# A minibinder against restriction endonuclease subunit S

The binder covers a patch of strands and loops on restriction endonuclease subunit S from Bacillales, possibly a single domain of that protein. The patch mixes lysines and arginines with polar, aliphatic and aromatic side chains. Nothing here has been measured: every structure and outcome is a computational prediction.

Target sequence: MSTVKVGDLLSRVKDVVIIEDDVSYKRVTIKTKGQGVFLRDIEVGKNIGTKRQFLIKENQFLLSKIDARYGAFGIVPRELDGAIITGNFWTYDVDETEVDINWFTNFVTTERFINICEKTSSGTTNRKYLDEDQFLNFELELPEMEEQLKVVEKLRKIQSMFEEIERQKSIITALKKVILNESFNIG

Starting binder, 65 residues: RSYRFISVLAGSSPDEDVYVDPDLFYDDDGELLPRAQELLRRYLETGEASFEDKNFRLIVRPEEE

Folding the sequences together gives this model.
């Protein structure tokens, strides 16, 4: 374990794009409680009012500064590479020499990480937004890369077990349908 | 009182997963856009208000503690 600042792991990115009327763009939406970033829609540029926006890229960390205290953030999935956002979002490259991207992806889903965003938000009740300087200067304990990878492997195994359970449920469900169809479909 | 602007999937309960779409409600300075002002105005007048947008229903509710 070593003490690092959030800003030791994240570097702010601003990749400006000027929206063209005849081009289609992916836009994003965010689930709260650390549940991640998703495709909202695909919209043609002529219907997009704010013409100066930013491009995002797979594996960047994306947050809504307005709703970060509610867990409105996540790692950009491959499907959203090249999507657009306004200045209401902040994006960061993750320093993969210090932190494994899969470890980080799981870390930002935790209550501990949401609490960091709560503690580093400031302002009045109506305008309590993430304070970037406080956020980036917040200290946390980071395990060494070897330990990060051990955690990632444990989580991968759990996910594989979950997927096998879902496969078995699907097989049992299909068998029930076959039995019902054979038993009650006379003709 | 503070208010939140949230999105829910059309046909789902607001007790399910909550989405946020700040680009639909706020300018770059964090101030309400006209659509958000109208949604809030309607909510304050009637006790509820919503817009449909693609597969989402946009709503406003009081901010919880």
């Amino acid at each position: 374990m070593s003490t690092v600042k959030v800003g030791d792991l994240l570097s702010r990115v601003k990749d400006v794009v000027i929206i063209e009327d005849d081009v289609s763009y992916k836009r994003v939406t965010i689930k709260t409680k650390g549940q991640g970033v998703f495709l909202r829609d695909i919209e043609v540029g002529k219907n997009i009012g704010t013409k100066r926006q930013f491009l995002i890229k797979e594996n960047q960390f994306l947050l809504s500064k307005i709703d970060a205290r509610y867990g409105a953030f996540g790692i950009v999935p491959r499907e959203l590479d090249g999507a657009i956002i306004t200045g209401n979002f902040w994006t960061y490259d993750v320093d993969e020499t210090e932190v494994d991207i899969n470890w980080f992806t799981n870390f930002v889903t935790t209550e501990r990480f949401i609490n960091i965003c709560e503690k580093t938000s400031s302002g009045t009740t109506n305008r309590k937004y993430l304070d970037e300087d406080q956020f980036l200067n917040f200290e946390l304990e980071l395990p060494e890369m070897e330990e990060q990878l051990k955690v990632v492997e444990k989580l991968r195994k759990i996910q594989s077990m979950f997927e096998e359970i879902e496969r078995q449920k699907s097989i049992i469900t299909a068998l029930k349908k076959v039995i019902l169809n054979e038993s009650f479909n006379i003709g | 009182r503070s208010y939140r602007f949230i999105s829910v999937l059309a046909g789902s309960s607001p007790d399910e997963d909550v989405y946020v779409d700040p680009d639909l409600f706020y300018d770059d300075d964090g101030e309400l856009l006209p659509r958000a002002q109208e949604l809030l105005r309607r909510y304050l007048e009637t006790g509820e208000a919503s817009f449909e947008d693609k597969n989402f229903r946009l709503i406003v509710r009081p901010e919880e503690e």

Binder residues 17–31 form a loop that runs along the target's T29–K31 strand and on past N88 and Y129. The binder's first strand lies by target Y70 and T125. Each variant is compared with the parent sequence, the best design up to that point. Swaps are always in the binder.

## 1. Y3F + D21V

Introduced into the starting design, Y3F + D21V produces a predicted gain in binding. Binder D21 hydrogen-bonds to target T29 and forms a salt bridge with R40. Valine gives up both but still rests against R40, whose long side chain may suit a nonpolar neighbor. F3, in the first strand, only grazes target N126. Either swap could be responsible, and both are carried forward.

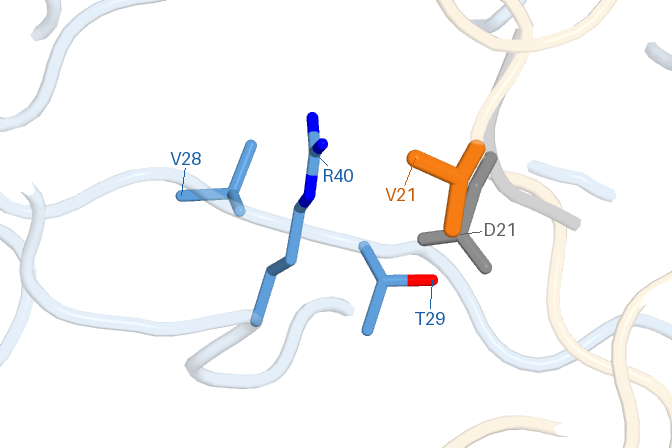
D21V beside target V28, T29 and R40, with the old side chain gray, the new one orange and target residues blue. Here and below, any dashes link polar atoms that lie close in one sampled model; only those that persist from model to model count as bonds in the text.

## 2. R1M + S2R + L58H

The predicted outcome of R1M + S2R + L58H for engagement of the target is an improvement. Binder R2 stays against target T125 but lacks serine's hydrogen bond to its backbone. M1 brushes N126 as arginine did, and position 58 remains off the interface. Elsewhere, binder Y19 reaches target F38 and N55 bonds to the R40 backbone, while other contacts lapse. The swapped residues offer no clear explanation. All three join the parent sequence.

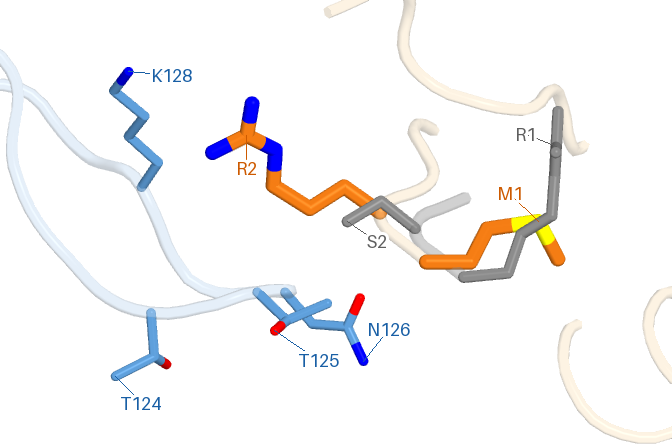
S2R and R1M near target T124, T125, N126 and K128.

## 3. V20Y + G30V + F56Q

Against the parent sequence, the computed binding outcome for V20Y + G30V + F56Q is a large loss. The variant has no reliable placement on the target. In the parent, binder V20 makes backbone hydrogen bonds with target T29 and I30 and nestles against I30 and D67. G30's backbone bonds to Y129, and F56 leans on T29. Tyrosine may be too bulky at position 20, though either companion could also be at fault.

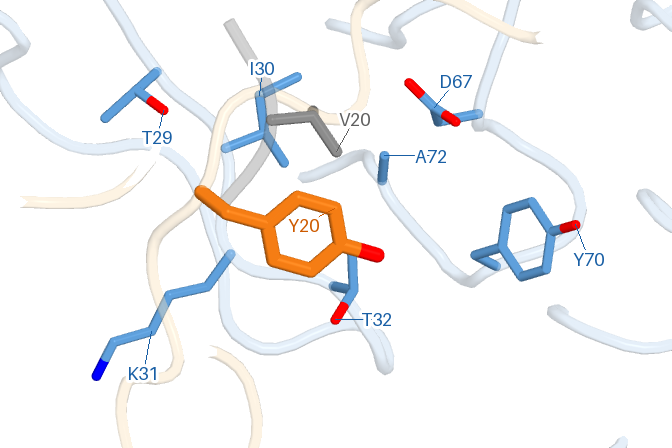
V20Y overlaid on the parent's pose, among target T29–T32, D67, Y70 and A72.

## 4. R4L + V18S + D23V

Introducing R4L + V18S + D23V produces a large loss in predicted binding, and the binder's position becomes uncertain. In the parent, binder R4 lies against target Y70, V18's backbone bonds to T32, and D23 hydrogen-bonds to T86 and N88. Valine cannot reproduce aspartate's side-chain bonds, and leucine lacks arginine's reach and charge. Either could matter.

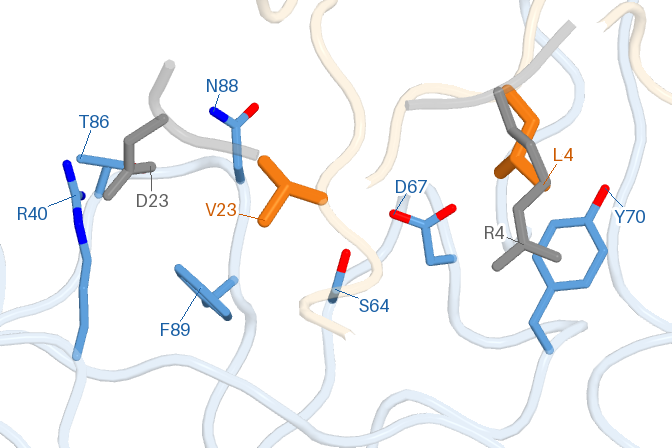
D23V and R4L overlaid on the parent's pose, near target Y70, T86, N88 and F89.

## 5. L9P + I59F + P62E

The modelled outcome of L9P + I59F + P62E is an improvement in binding. None of these strand positions holds a steady contact with the target before or after. In the loop, however, binder Y19 now touches target I30, and D29 regains a backbone hydrogen bond to R127. The swaps may act indirectly, by adjusting the fold that supports the loop. This variant becomes the parent sequence.

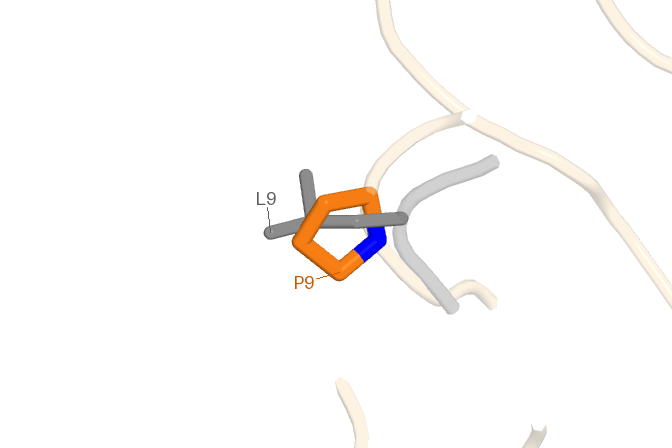
L9P, with no target residue close enough to be drawn.

## 6. R4G + Y19F + L24F

Relative to the parent sequence, the expected binding outcome for R4G + Y19F + L24F is a large loss. Binder F19 keeps tyrosine's contacts with target T29, I30, K31 and F38, and F24 meets R40 more fully than leucine does. G4, with no side chain, loses Y70, and D29's bond to R127 lapses. Glycine also tends to destabilize strands, making R4G the likeliest suspect. The parent stands.

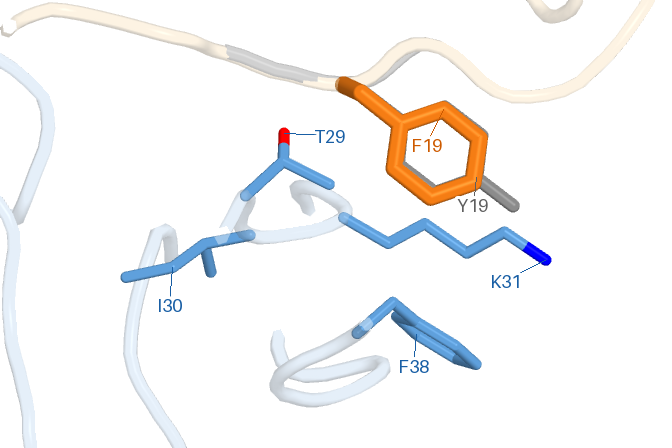
Y19F beside target T29, I30, K31 and F38.

## 7. R4F + V20L + P22T

In the parent sequence, R4F + V20L + P22T produces a large drop in predicted binding. Each new residue keeps its predecessor's partners: F4 touches target Y70, L20 lies along T29–T32 and against D67, and T22 meets N88 and F89. Yet binder V18 loses its backbone bonds to T32, and Y19 leaves I30. A longer side chain at 20, or the loss of proline's rigidity at 22, may pull the loop away from the target's strand.

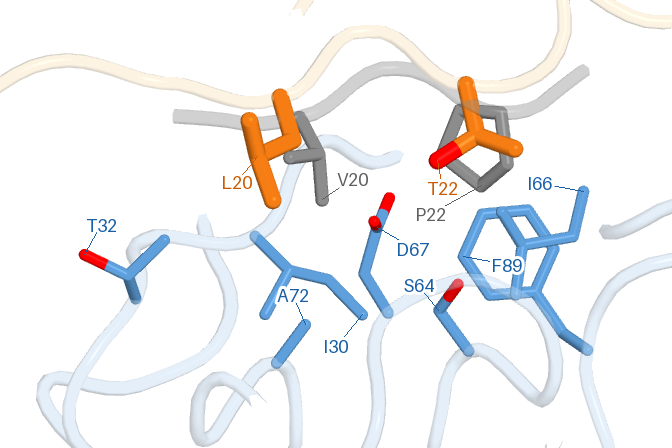
V20L and P22T among target I30, T32, I66, D67 and F89.

## 8. V21I + G30A + Q37L

The predicted outcome of V21I + G30A + Q37L for target engagement is a large loss, with no dependable bound arrangement. In the parent, binder V21 touches target R40, G30 bonds to Y129, and the helix residue Q37 is off the interface. The loop swaps each add just a carbon. Glycine permits backbone angles that alanine disfavors, so G30A is a plausible but unproven cause.

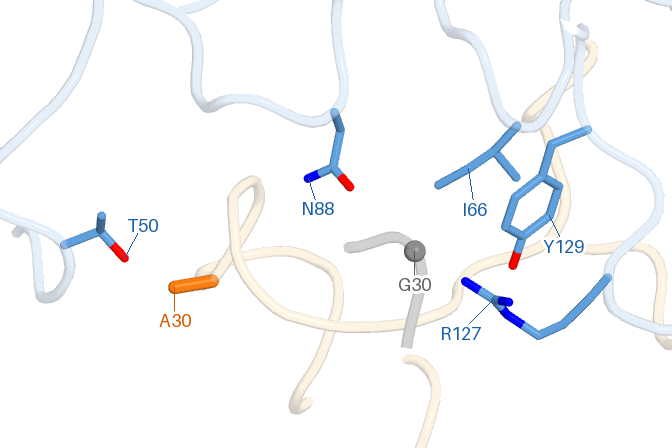
G30A overlaid on the parent's pose, near target I66, N88, R127 and Y129.

## 9. D17E + G30Y + E65Y

Compared with the parent sequence, the computed binding outcome for D17E + G30Y + E65Y is a loss. Binder Y30 trades glycine's bond to Y129 for contact with target K65, I66, N88 and Y129, plus hydrogen bonds to G87, W90 and R127. A large residue can therefore fit here, but perhaps by reshaping the loop: binder D28 loses K65 and G87, and D23 loses a bond to T86. E17 moves its salt bridge from K33 to K31, and Y65 leaves T125. Added contacts need not mean a better design.

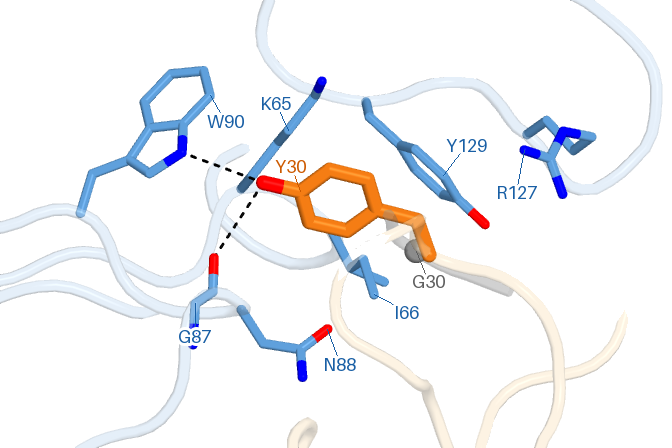
G30Y among target K65, I66, G87, N88, W90, R127 and Y129.

## 10. D17Y + D28T + E31Y

Introduced into the parent sequence, D17Y + D28T + E31Y produces no net change in predicted binding. The tyrosines give up salt bridges to target K33 and R127 but lie against those same residues, as aromatic rings often do with basic side chains. T28 keeps its backbone bond to K65 but loses the hydrogen bond to G87. New packing, and a salt bridge from binder D23 to target R40, may compensate. The swaps are not kept.

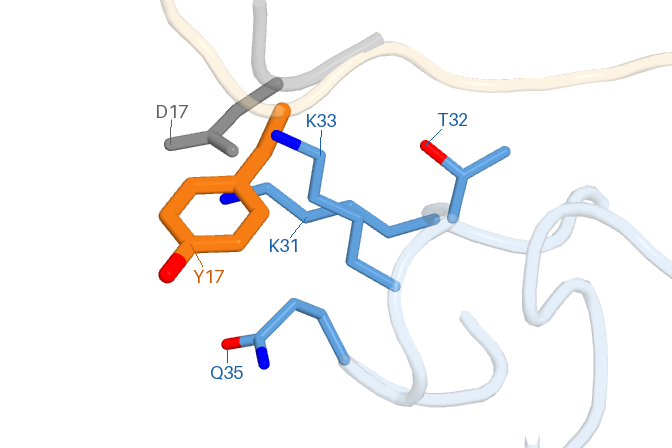
D17Y beside target K31, T32, K33 and Q35.

## 11. R4G + D28R + E31K

The modelled outcome of R4G + D28R + E31K for binding is a large loss. Binder R28 brings a positive charge close to target R52 and leaves G87. K31 loses glutamate's salt bridge to R127, and G4 again loses Y70. Since neutral residues at 28 and 31 are tolerated in variant 10, charge repulsion is a reasonable inference, although R4G could also explain the drop.

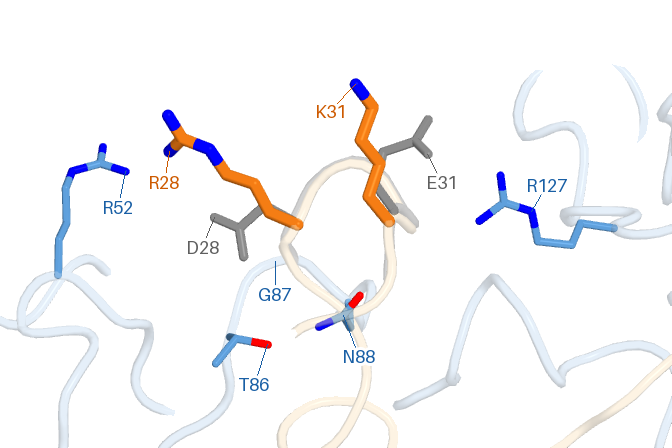
D28R and E31K near target R52, T86, G87, N88 and R127.

## 12. R2Y + V18Y + Y26Q

With the parent sequence as reference, the predicted binding outcome for R2Y + V18Y + Y26Q is a wash. Binder R2 sits near the like charge of target R69, whereas Y2 hydrogen-bonds to it and keeps the bond to Y70. Y18 retains the backbone bonds to T32, and Q26 preserves contacts with I66 and N88. Binder residues 28–30 lose backbone bonds to K65, R127 and Y129, perhaps offsetting any benefit. The parent is retained.

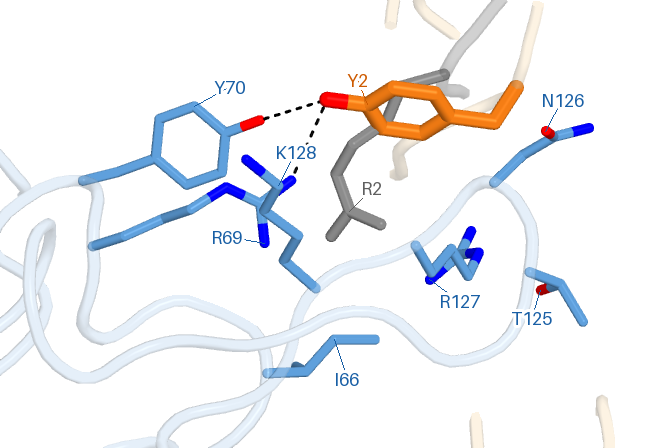
R2Y near target R69, Y70 and T125–K128.

## 13. E16Y + V18L + D23R

Adding E16Y + V18L + D23R produces a large loss in expected binding and leaves the complex poorly defined. In the parent, binder E16 is off the interface, and V18 bonds through its backbone, which tyrosine also manages. That points tentatively to D23R, which replaces a short acid bonded to target T86 with a long cation on an already basic surface.

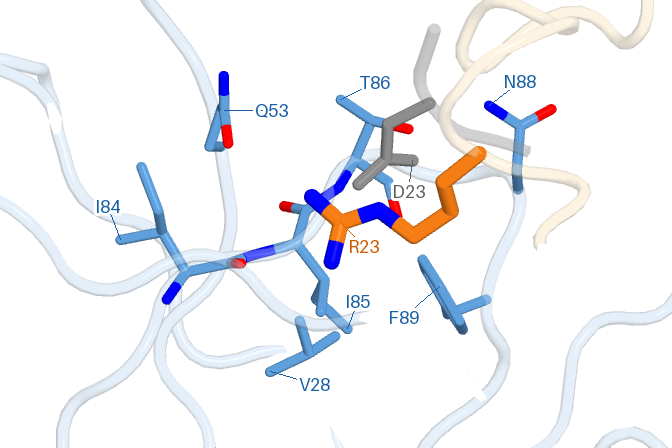
D23R overlaid on the parent's pose, near target I85, T86, N88 and F89.

## 14. M1Y + D29L

The computed outcome of M1Y + D29L for engagement of the target is a large loss, without a trustworthy docked position. Binder M1 and D29 use their backbones to bond to target N126 and R127, respectively, so the contacts do not explain the result. Aspartate often stabilizes turns, and leucine might disturb this one.

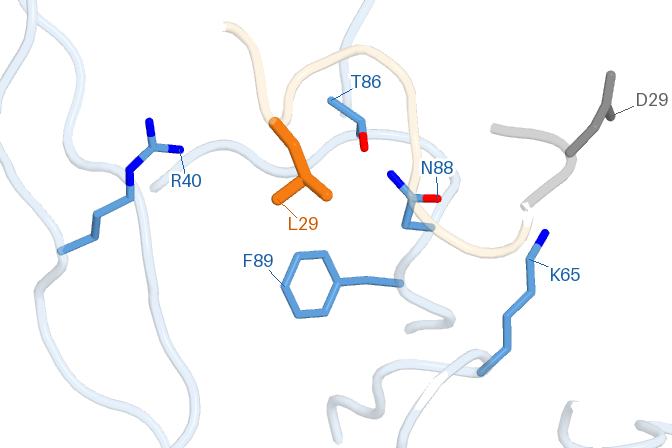
D29L overlaid on the parent's pose, near target R40, K65, T86, N88 and F89.

## 15. D23E + D27R

Set against the parent sequence, the predicted binding outcome for D23E + D27R is a wash. Binder E23 loses aspartate's hydrogen bonds to target T86 but still touches it and gains a salt bridge with R40. Position 27 only skims N88 with either residue. Alongside the valine and arginine variants, this suggests that an acid suits position 23. Neither swap is kept.

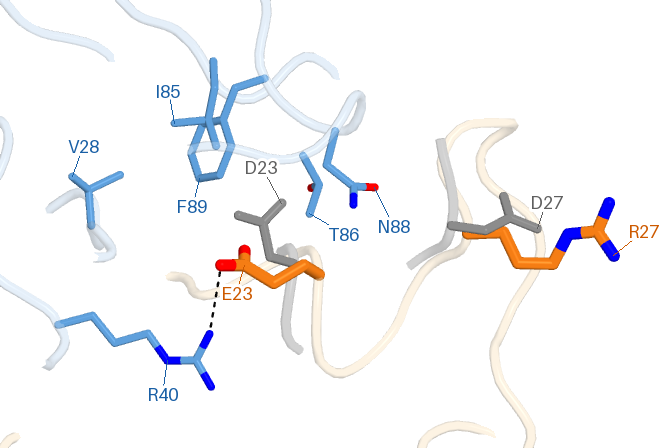
D23E and D27R near target R40, T86, N88 and F89.

## What this target wants from a binder

The best design is variant 5, which carries R1M + S2R + Y3F + L9P + D21V + L58H + I59F + P62E. It is predicted to bind far better than the start, with a confidently modelled interface.

Final binder: MRFRFISVPAGSSPDEDVYVVPDLFYDDDGELLPRAQELLRRYLETGEASFEDKNFRHFVREEEE

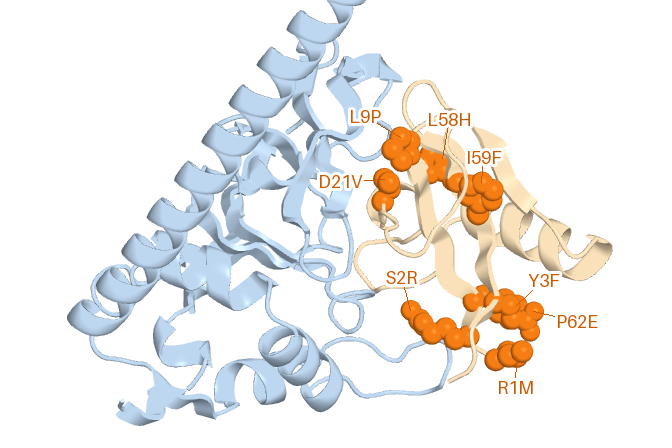
The final complex, with the target pale blue, the binder pale orange and side chains that differ from the start as orange spheres.

Because no swap is tested alone, each preference is an inference. The predictions favor a binder loop whose residues 18–20 lie along target T29–T32, held by backbone hydrogen bonds. They favor an aromatic ring at binder position 19 against F38, compact valines at 20 and 21, proline at 22 against N88 and F89, and an acid at 23 near T86 and R40. D29 and G30 are best preserved beside target R127 and Y129. So is R4 against Y70, since every variant replacing it fares far worse.

Binder positions 2, 17, 18 and 31 appear to accept tyrosine, and 26 glutamine, without net benefit. The predictions discourage positive charge at 23, 28 and 31, extra bulk at 20, and swaps likely to reshape the loop, even when they add contacts.